Engineer: The target is a DNA-binding response regulator from Bacteroidota, with this sequence: MKKKCLIVDDEPLACKLLSNYLGKRGGFDVVAECSDPIKALDVLRSQKVDIMFLDIQMPQMTGIEFLKSLKHPPQVIITTAYTEYALEGFELDVVDYLLKPITFERFIRAVNKYLKISQQHESVSGRQTACCTVGGAFIFVKENKKVLKLPLRDILYIEGLSEYVKIYTSRKNIVTKASMTSMEEKLFDNDFMRIHKSYIVSLNKMEAFTTNSIEIAGRKLPVGRSYKNRLSEVLQGNGSFTVN

The starting minibinder is: MSLSAAERREGRRRYRSLAGLFRLLRFHGIPVSRLSRAEIRRVLRHIDALLALPGGVLSRAQRRTLRRMRRILQ

Predicted structure:
């Protein structure tokens, strides 16, 4: 069963971009693209909405004011043109906070975060609603001439190879043209951490660590000097959720 | 009337968002025909609002980009 999405944004280009991204991802049904809060209220009252993409700045009412007016809001991903994530957004318990213009990679990370939250909620209730959550969170990577849908749970670690990266998975290794920085951005907020100029590791698959190394998949990977502080921060608590 | 430093930053942020959206739509091959005439008019209003900002808020190159976007949509 597809997840029902509502897009609320007064900028038509933003609505078309997000609808295109949802169509490419699959598993979502865009029930409406609303340019104003009144239309959005009508949709929320007339049908079930699983997730709402909500622009924080709208002419008649801010997205934060609109969200606060809802008694039972759906899961929300806020979109914004501002670099600082709004302080009010923290208070509203939203899934994610996307800076415009929204790239497909950033969109996928936000959707993966929503699916992770939805799966945890379903597990607590003891029921699974198996629409777009089959296979869990994933990314798309290009290998040669084809695009592969790669589940994040299969990824062990990633190695930089100049203009390519090698993705070590539980099944097979994948080589794709990408930078370590772009891979780091794709995997942000999904329990992955860059530990070296040449390595990104899955924190869920890490077997052991020292001040200088991480053991994963029976291999010992070095921790770069400039990465040691960031690793310590992640292991002790939350870092910044800003990805811009 | 003059704009504060914050208002000038807001204008530049709105430019970057709109121009970035246009670029991403083009990159992903989403044609202008996907927009209704009412949606096109709204985008044109947003472009015109940015072009109406006082001199010095947007660069000459940024204004040229907005005018190009306007021509494509008209």
């Amino acid at each position: 069963m597809k997840k029902k999405c509502l897009i609320v944004d007064d900028e038509p280009l933003a609505c078309k971009l997000l609808s295109n991204y949802l169509g490419k991802r699959g598993g979502f049904d865009v029930v409406a693209e609303c340019s104003d809060p009144i239309k959005a209220l009508d949709v929320l009252r007339s049908q079930k909405v699983d997730i709402m993409f909500l622009d924080i700045q709208m002419p008649q009412m801010t997205g934060i004011e609109f969200l606060k007016s809802l008694k039972h809001p759906p899961q929300v991903i806020i979109t914004t043109a501002y670099t600082e994530y709004a302080l009010e957004g923290f208070e509203l318990d939203v899934v994610d906070y996307l800076l415009k213009p929204i790239t497909f990679e950033r969109f996928i990370r936000a959707v993966n975060k929503y699916l992770k939250i939805s799966q945890q909620h379903e597990s607590v209730s003891g029921r699974q609603t198996a629409c777009c959550t089959v296979g869990g969170a994933f990314i798309f990577v290009k290998e040669n001439k084809k695009v592969l849908k790669l589940p994040l749970r299969d990824i062990l670690y990633i190695e930089g190879l100049s203009e390519y990266v090698k993705i070590y998975t539980s099944r097979k290794n994948i080589v794709t043209k990408a930078s370590m920085t772009s891979m780091e951005e794709k995997l942000f907020d999904n329990d992955f951490m860059r530990i070296h100029k040449s390595y990104i590791v899955s924190l869920n698959k890490m077997e052991a660590f020292t001040t200088n190394s991480i053991e994963i998949a029976g291999r010992k990977l070095p921790v770069g000097r400039s990465y040691k502080n960031r690793l310590s921060e992640v292991l002790q608590g939350n870092g910044s959720f800003t990805v811009n | 009337m003059s704009l504060s430093a914050a208002e000038r930053r807001e204008g530049r942020r709105r430019y970057r968002s709109l121009a970035g959206l246009f670029r991403l739509l083009r990159f992903h091959g989403i044609p202008v025909s996907r927009l209704s005439r009412a949606e096109i008019r709204r985008v044109l209003r947003h472009i015109d609002a940015l072009l109406a900002l006082p001199g010095g808020v947007l660069s000459r190159a940024q204004r040229r980009t907005l005018r190009r976007m306007r021509r494509i949509l008209q």

Analyst: The structures and outcomes discussed here are a model's predictions, plausible but unconfirmed by measurement.

Engineer: What happens with F22I and L24F in the binder's first helix?

Analyst: Computed binding goes down sharply. In the starting design, Phe22 rests on the target's Leu13, and Leu24 on the target's Leu17 and Pro101. The mutant cannot be placed reliably. Both replacements are hydrophobic, so shape probably matters, though either could be responsible.

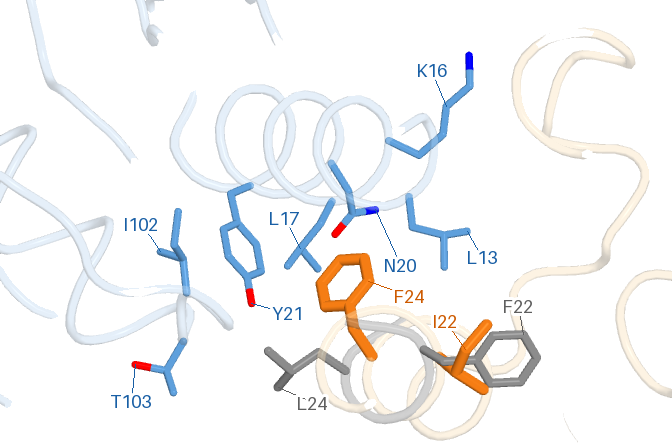
F22I and L24F overlaid on the earlier pose near target Leu13, Leu17 and Tyr21, with old side chains gray, new ones orange and target residues blue. In every panel, a dashed line is a polar contact in that particular model; only those that persist from model to model count as bonds in the text.

Engineer: How about L25V in the first helix with H46R in the second?

Analyst: That pair is predicted to be very harmful. Leu25 lies against the target's Leu13 and Leu17, while His46 touches and hydrogen-bonds to target Glu11. Arginine could in principle pair with that glutamate, but no dependable pose emerges to show what either change does.

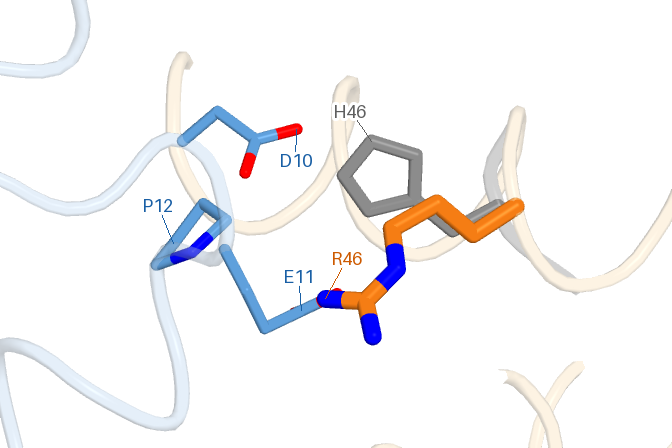
H46R overlaid on the earlier pose beside target Asp10, Glu11 and Pro12.

Engineer: And R14M alone?

Analyst: It comes out far behind in the prediction. The binder's Arg14, in the first helix, has no consistent target partner, yet the mutant's placement becomes uncertain. A positive charge is removed, but the contacts don't explain the loss.

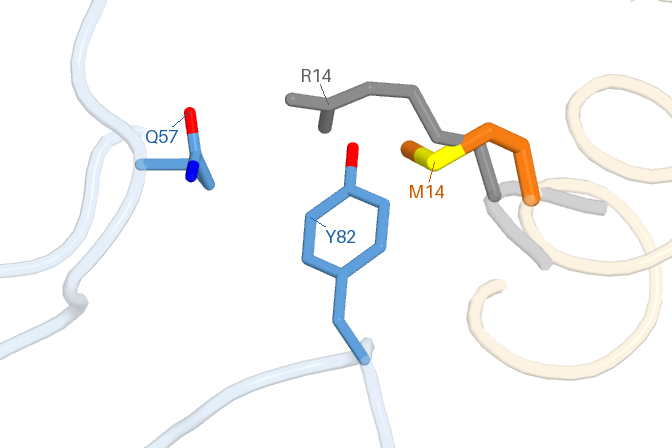
R14M shown with target Gln57 and Tyr82.

Engineer: What do G20P and H46Y do?

Analyst: They are expected to reduce affinity greatly. The binder's Gly20 only grazes target Pro101, and the mutant has no convincing pose. Proline may distort the first helix, or tyrosine may fit poorly where His46 meets target Glu11.

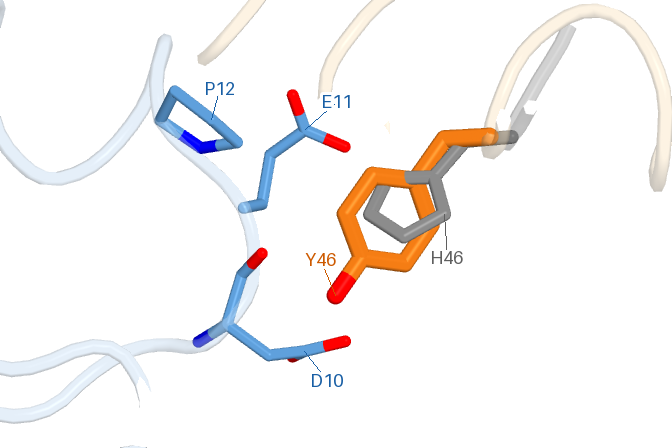
H46Y superimposed on the earlier pose near target Asp10, Glu11 and Pro12.

Engineer: What about L35F, in the loop between those helices?

Analyst: Computed binding goes up. Leu35 touches the target's Leu13 and Lys16, and Phe35 keeps both while reaching target Pro12. The binder's Leu18 also gains contact with target Leu13. The broader ring seems to cover this nonpolar patch more fully. This mutant becomes the working design.

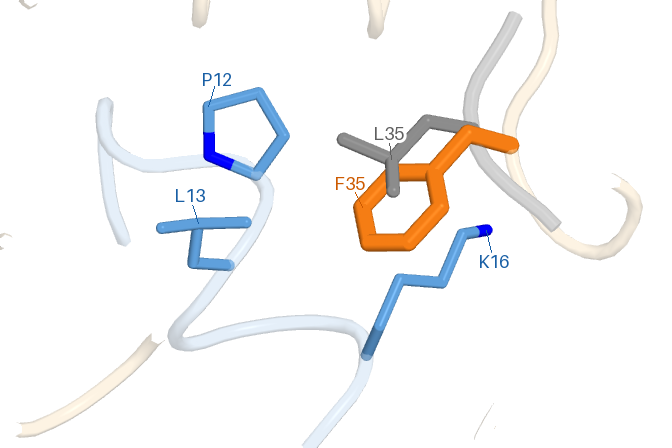
L35F beside target Pro12, Leu13 and Lys16.

Engineer: Suppose L18A and F22L are added to it.

Analyst: The mutant falls far behind in the prediction and lacks a trustworthy pose. In the working design, both first-helix residues touch target Leu13, and Leu18 also meets target Glu11. Shrinking them together probably leaves that surface poorly covered.

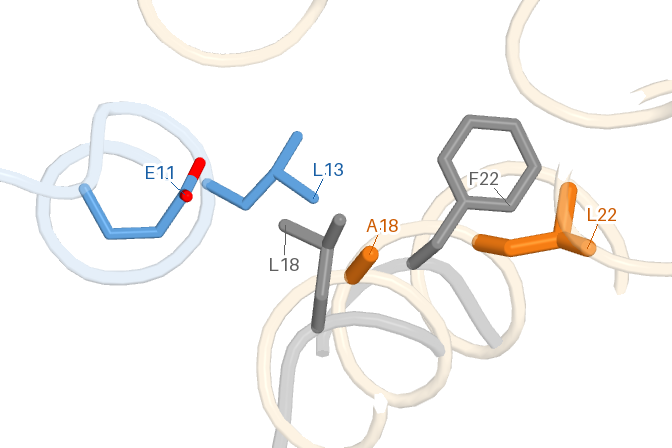
L18A and F22L overlaid on the earlier pose with target Glu11 and Leu13.

Engineer: How does E10R fare with L25V?

Analyst: Computed binding drops steeply. The binder's Glu10, early in the first helix, hydrogen-bonds to target Tyr82, and Leu25 touches the target's Leu13, Lys16 and Leu17. Arginine cannot accept a hydrogen bond as glutamate does, which may matter, but the mutant's position is too uncertain to tell.

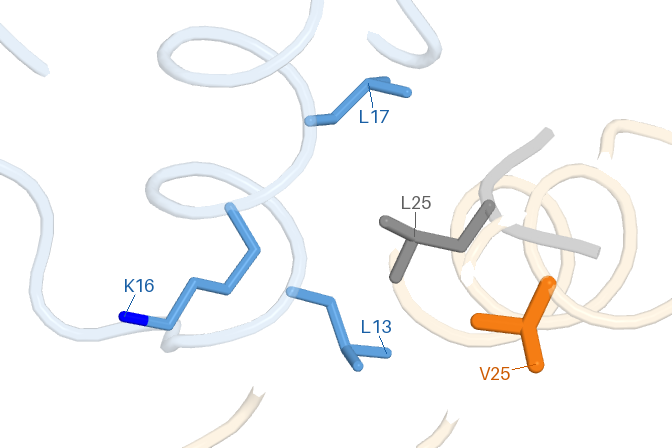
L25V superimposed on the earlier pose near target Leu13, Lys16 and Leu17.

Engineer: And L25V with F27Q?

Analyst: This pair is expected to enhance affinity greatly, and both changes enter the working design. Val25 holds on to target Leu13 and Leu17 but lets go of target Lys16, which the binder's Ile30 and Arg34 now touch. Position 27, in the first helix, has no lasting target contact before or after, so glutamine may simply suit an exposed site. Neither change can be credited alone, but valine is evidently acceptable here, which casts suspicion on its earlier partners, H46R and E10R.

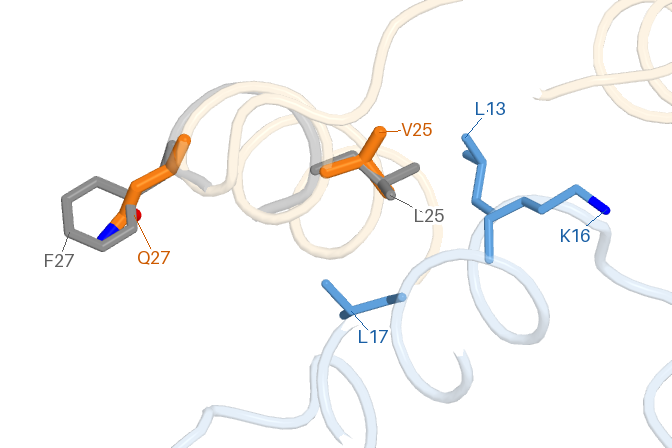
L25V and F27Q with target Leu13, Lys16 and Leu17.

Engineer: What follows from G20Y and F22M?

Analyst: They are predicted to be very harmful. Tyr20 settles against target Pro101, and Met22 touches target Leu13 as phenylalanine does. However, the binder's Leu21 loses target Pro101, and its Val25 loses target Leu17. The bulky tyrosine may nudge the helix out of place, though methionine could contribute too.

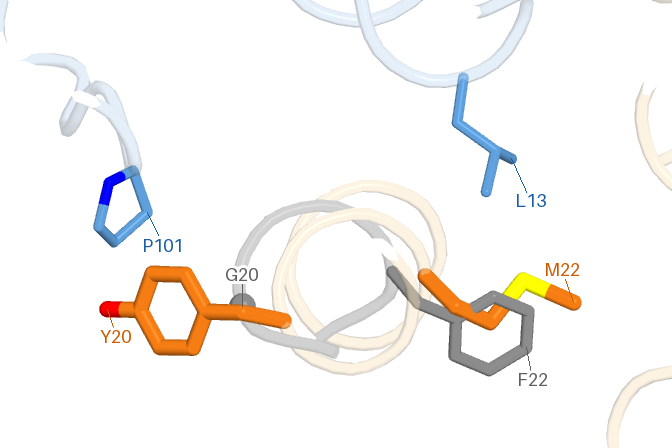
G20Y and F22M near target Pro101 and Leu13.

Engineer: What about I30V with H46N?

Analyst: Computed binding goes down. In the loop, Ile30 spans the target's Lys16, Leu17 and Asn20, whereas valine reaches only the last. Asn46 keeps the hydrogen bond to target Glu11 but not the packing. The binder's His28 gains target Phe104, while its Leu18 and Arg34 lose target Glu11 and Lys16, respectively. The smaller side chains appear to loosen the interface.

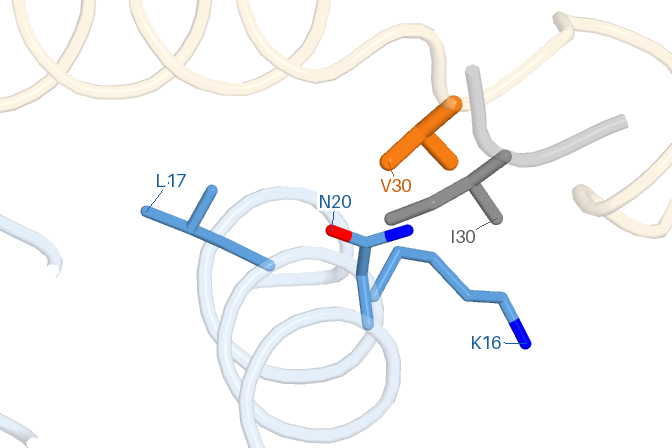
I30V beside target Lys16, Leu17 and Asn20.

Engineer: How do R16L and V43N compare with the working design?

Analyst: They come out behind in the prediction. Binder position 16 just brushes target Pro101 either way. Val43, in the second helix, sits against target Pro12 and Leu13, and asparagine retains only the proline, perhaps because a polar amide suits leucine poorly. The binder's Leu18 also loses target Glu11, and its His46 moves its hydrogen bond from that glutamate to the backbone of target Asp10.

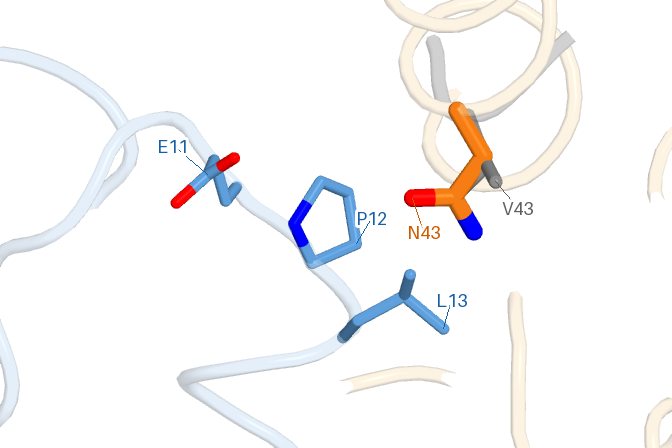
V43N with target Glu11, Pro12 and Leu13.

Engineer: And if R16L is paired with G20W?

Analyst: That is expected to reduce affinity severely. Leu16 has no stable target contact, while Trp20 leans on target Pro101. The binder's Leu21 loses that proline, and its Arg13 loses target Ala81. As with tyrosine, a large ring replacing glycine may gain contact at its neighbors' expense.

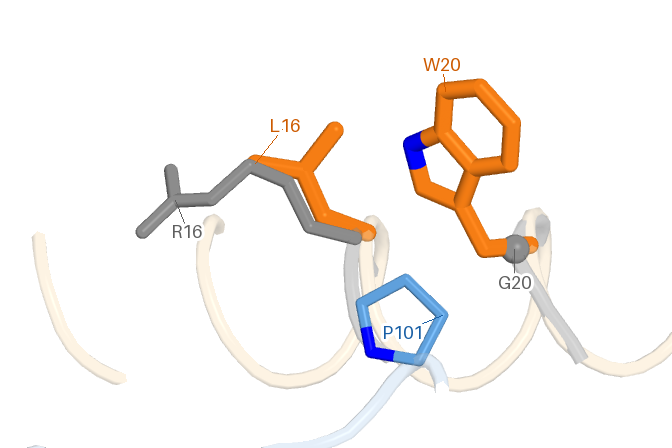
G20W and R16L near target Pro101.

Engineer: What does L24I do by itself?

Analyst: Computed binding goes down a long way. Isoleucine touches the same target residues as leucine, Leu17 and Pro101, so the contacts offer no explanation. Branching closer to the backbone may suit this helical position less well.

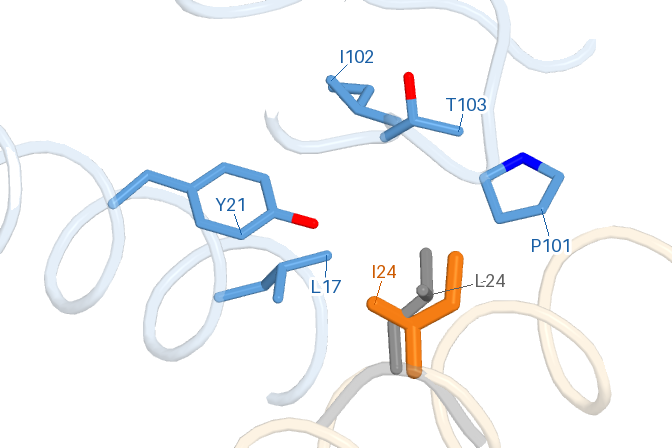
L24I among target Leu17, Tyr21, Pro101 and Ile102.

Engineer: How about G20I with E39V?

Analyst: The combination is predicted to be highly harmful, and its pose is unresolved. Glu39, in the binder's second helix, touches target Pro12 and forms a salt bridge with target Lys16, although it lies near the target's like-charged Glu33. Valine would remove the attraction along with any repulsion, while Ile20 could crowd target Pro101.

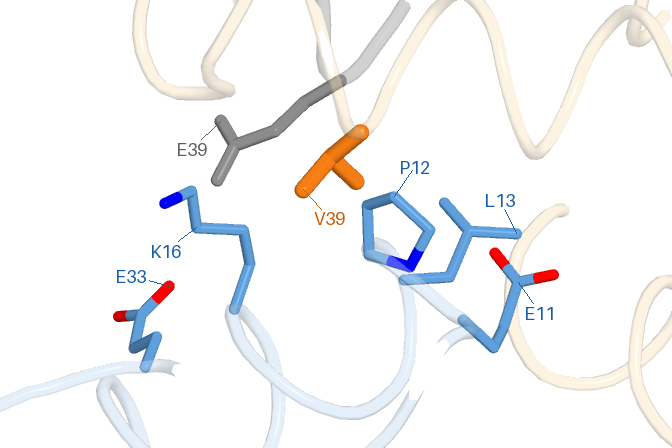
E39V overlaid on the earlier pose near target Pro12, Lys16 and Glu33.

Engineer: What happens with I30V and R42H?

Analyst: This mutant comes out behind in the prediction. His42, in the second helix, keeps arginine's contact with target Pro12 and adds a hydrogen bond to the backbone of target Asp10. The binder's His28 gains target Phe104. But Val30 again retains only target Asn20, and the binder's Leu18 and His46 stop packing against target Glu11. Both I30V mutants lose the same loop contacts, which suggests that isoleucine's extra reach matters.

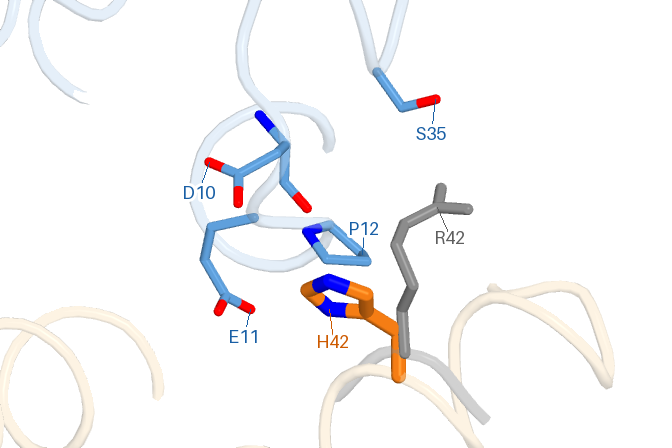
R42H beside target Asp10, Glu11, Pro12 and Ser35.

Engineer: And R13A with L21T, both in the first helix?

Analyst: Together they are predicted to be helpful, and both join the working design. Arg13 touches target Ala81, whereas Ala13 touches target Tyr82. Leu21 meets the target's Leu13, Ala14 and Pro101, whereas Thr21 meets its Leu13 and Leu17. Smaller side chains may let the helix seat more comfortably, but their separate effects are unknown.

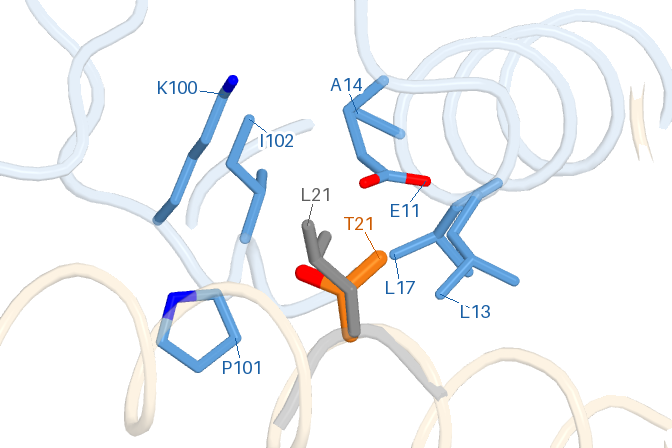
L21T among target Leu13, Ala14, Leu17 and Pro101.

Engineer: Which design is best overall?

Analyst: The one carrying R13A, L21T, L25V, F27Q and L35F. It comes out far ahead of the start in the prediction, with a confidently modelled interface. Its sequence is: MSLSAAERREGRARYRSLAGTFRLVRQHGIPVSRFSRAEIRRVLRHIDALLALPGGVLSRAQRRTLRRMRRILQ

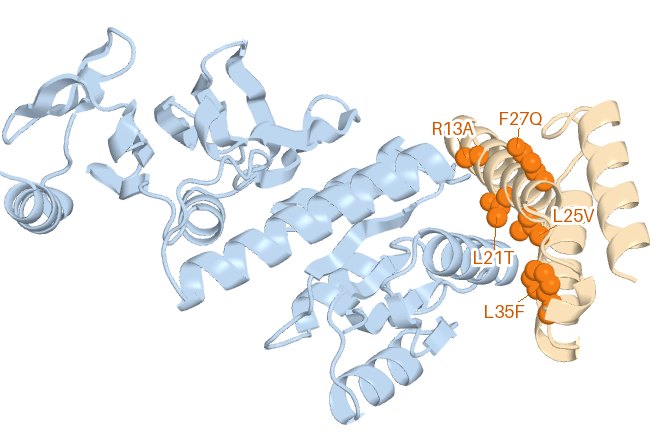
The whole final complex, with the target pale blue, the binder pale orange and side chains that differ from the start as orange spheres.

Engineer: So what does this target want from a binder?

Analyst: The predictions favor closely fitted, mostly nonpolar coverage of the target's Pro12, Leu13 and Leu17, extending to its Pro101. The binder supplies this through Leu18, Phe22, Leu24 and Val25 in the first helix, Ile30 and Phe35 in the loop, and Val43 in the second helix. The aromatic ring at 35 is the only gain traced to a single change. Small residues at binder positions 13 and 21 are favored as a pair, as is valine at 25 with polar glutamine at 27.

Around that core, the favored design keeps polar partners: binder His46 for target Glu11, binder Glu39 for target Lys16, and binder His28 for target Lys24. The binder's Glu10 stays against target Tyr82.

The predictions argue most directly against L24I and R14M, so neither a similar side chain nor a lack of contacts makes a change safe. With less certainty, because the changes come in pairs, they also disfavor replacing the binder's Gly20 with proline or a bulky residue, substituting its Phe22 or His46, shortening its Leu18 or Ile30, and making its Val43 polar.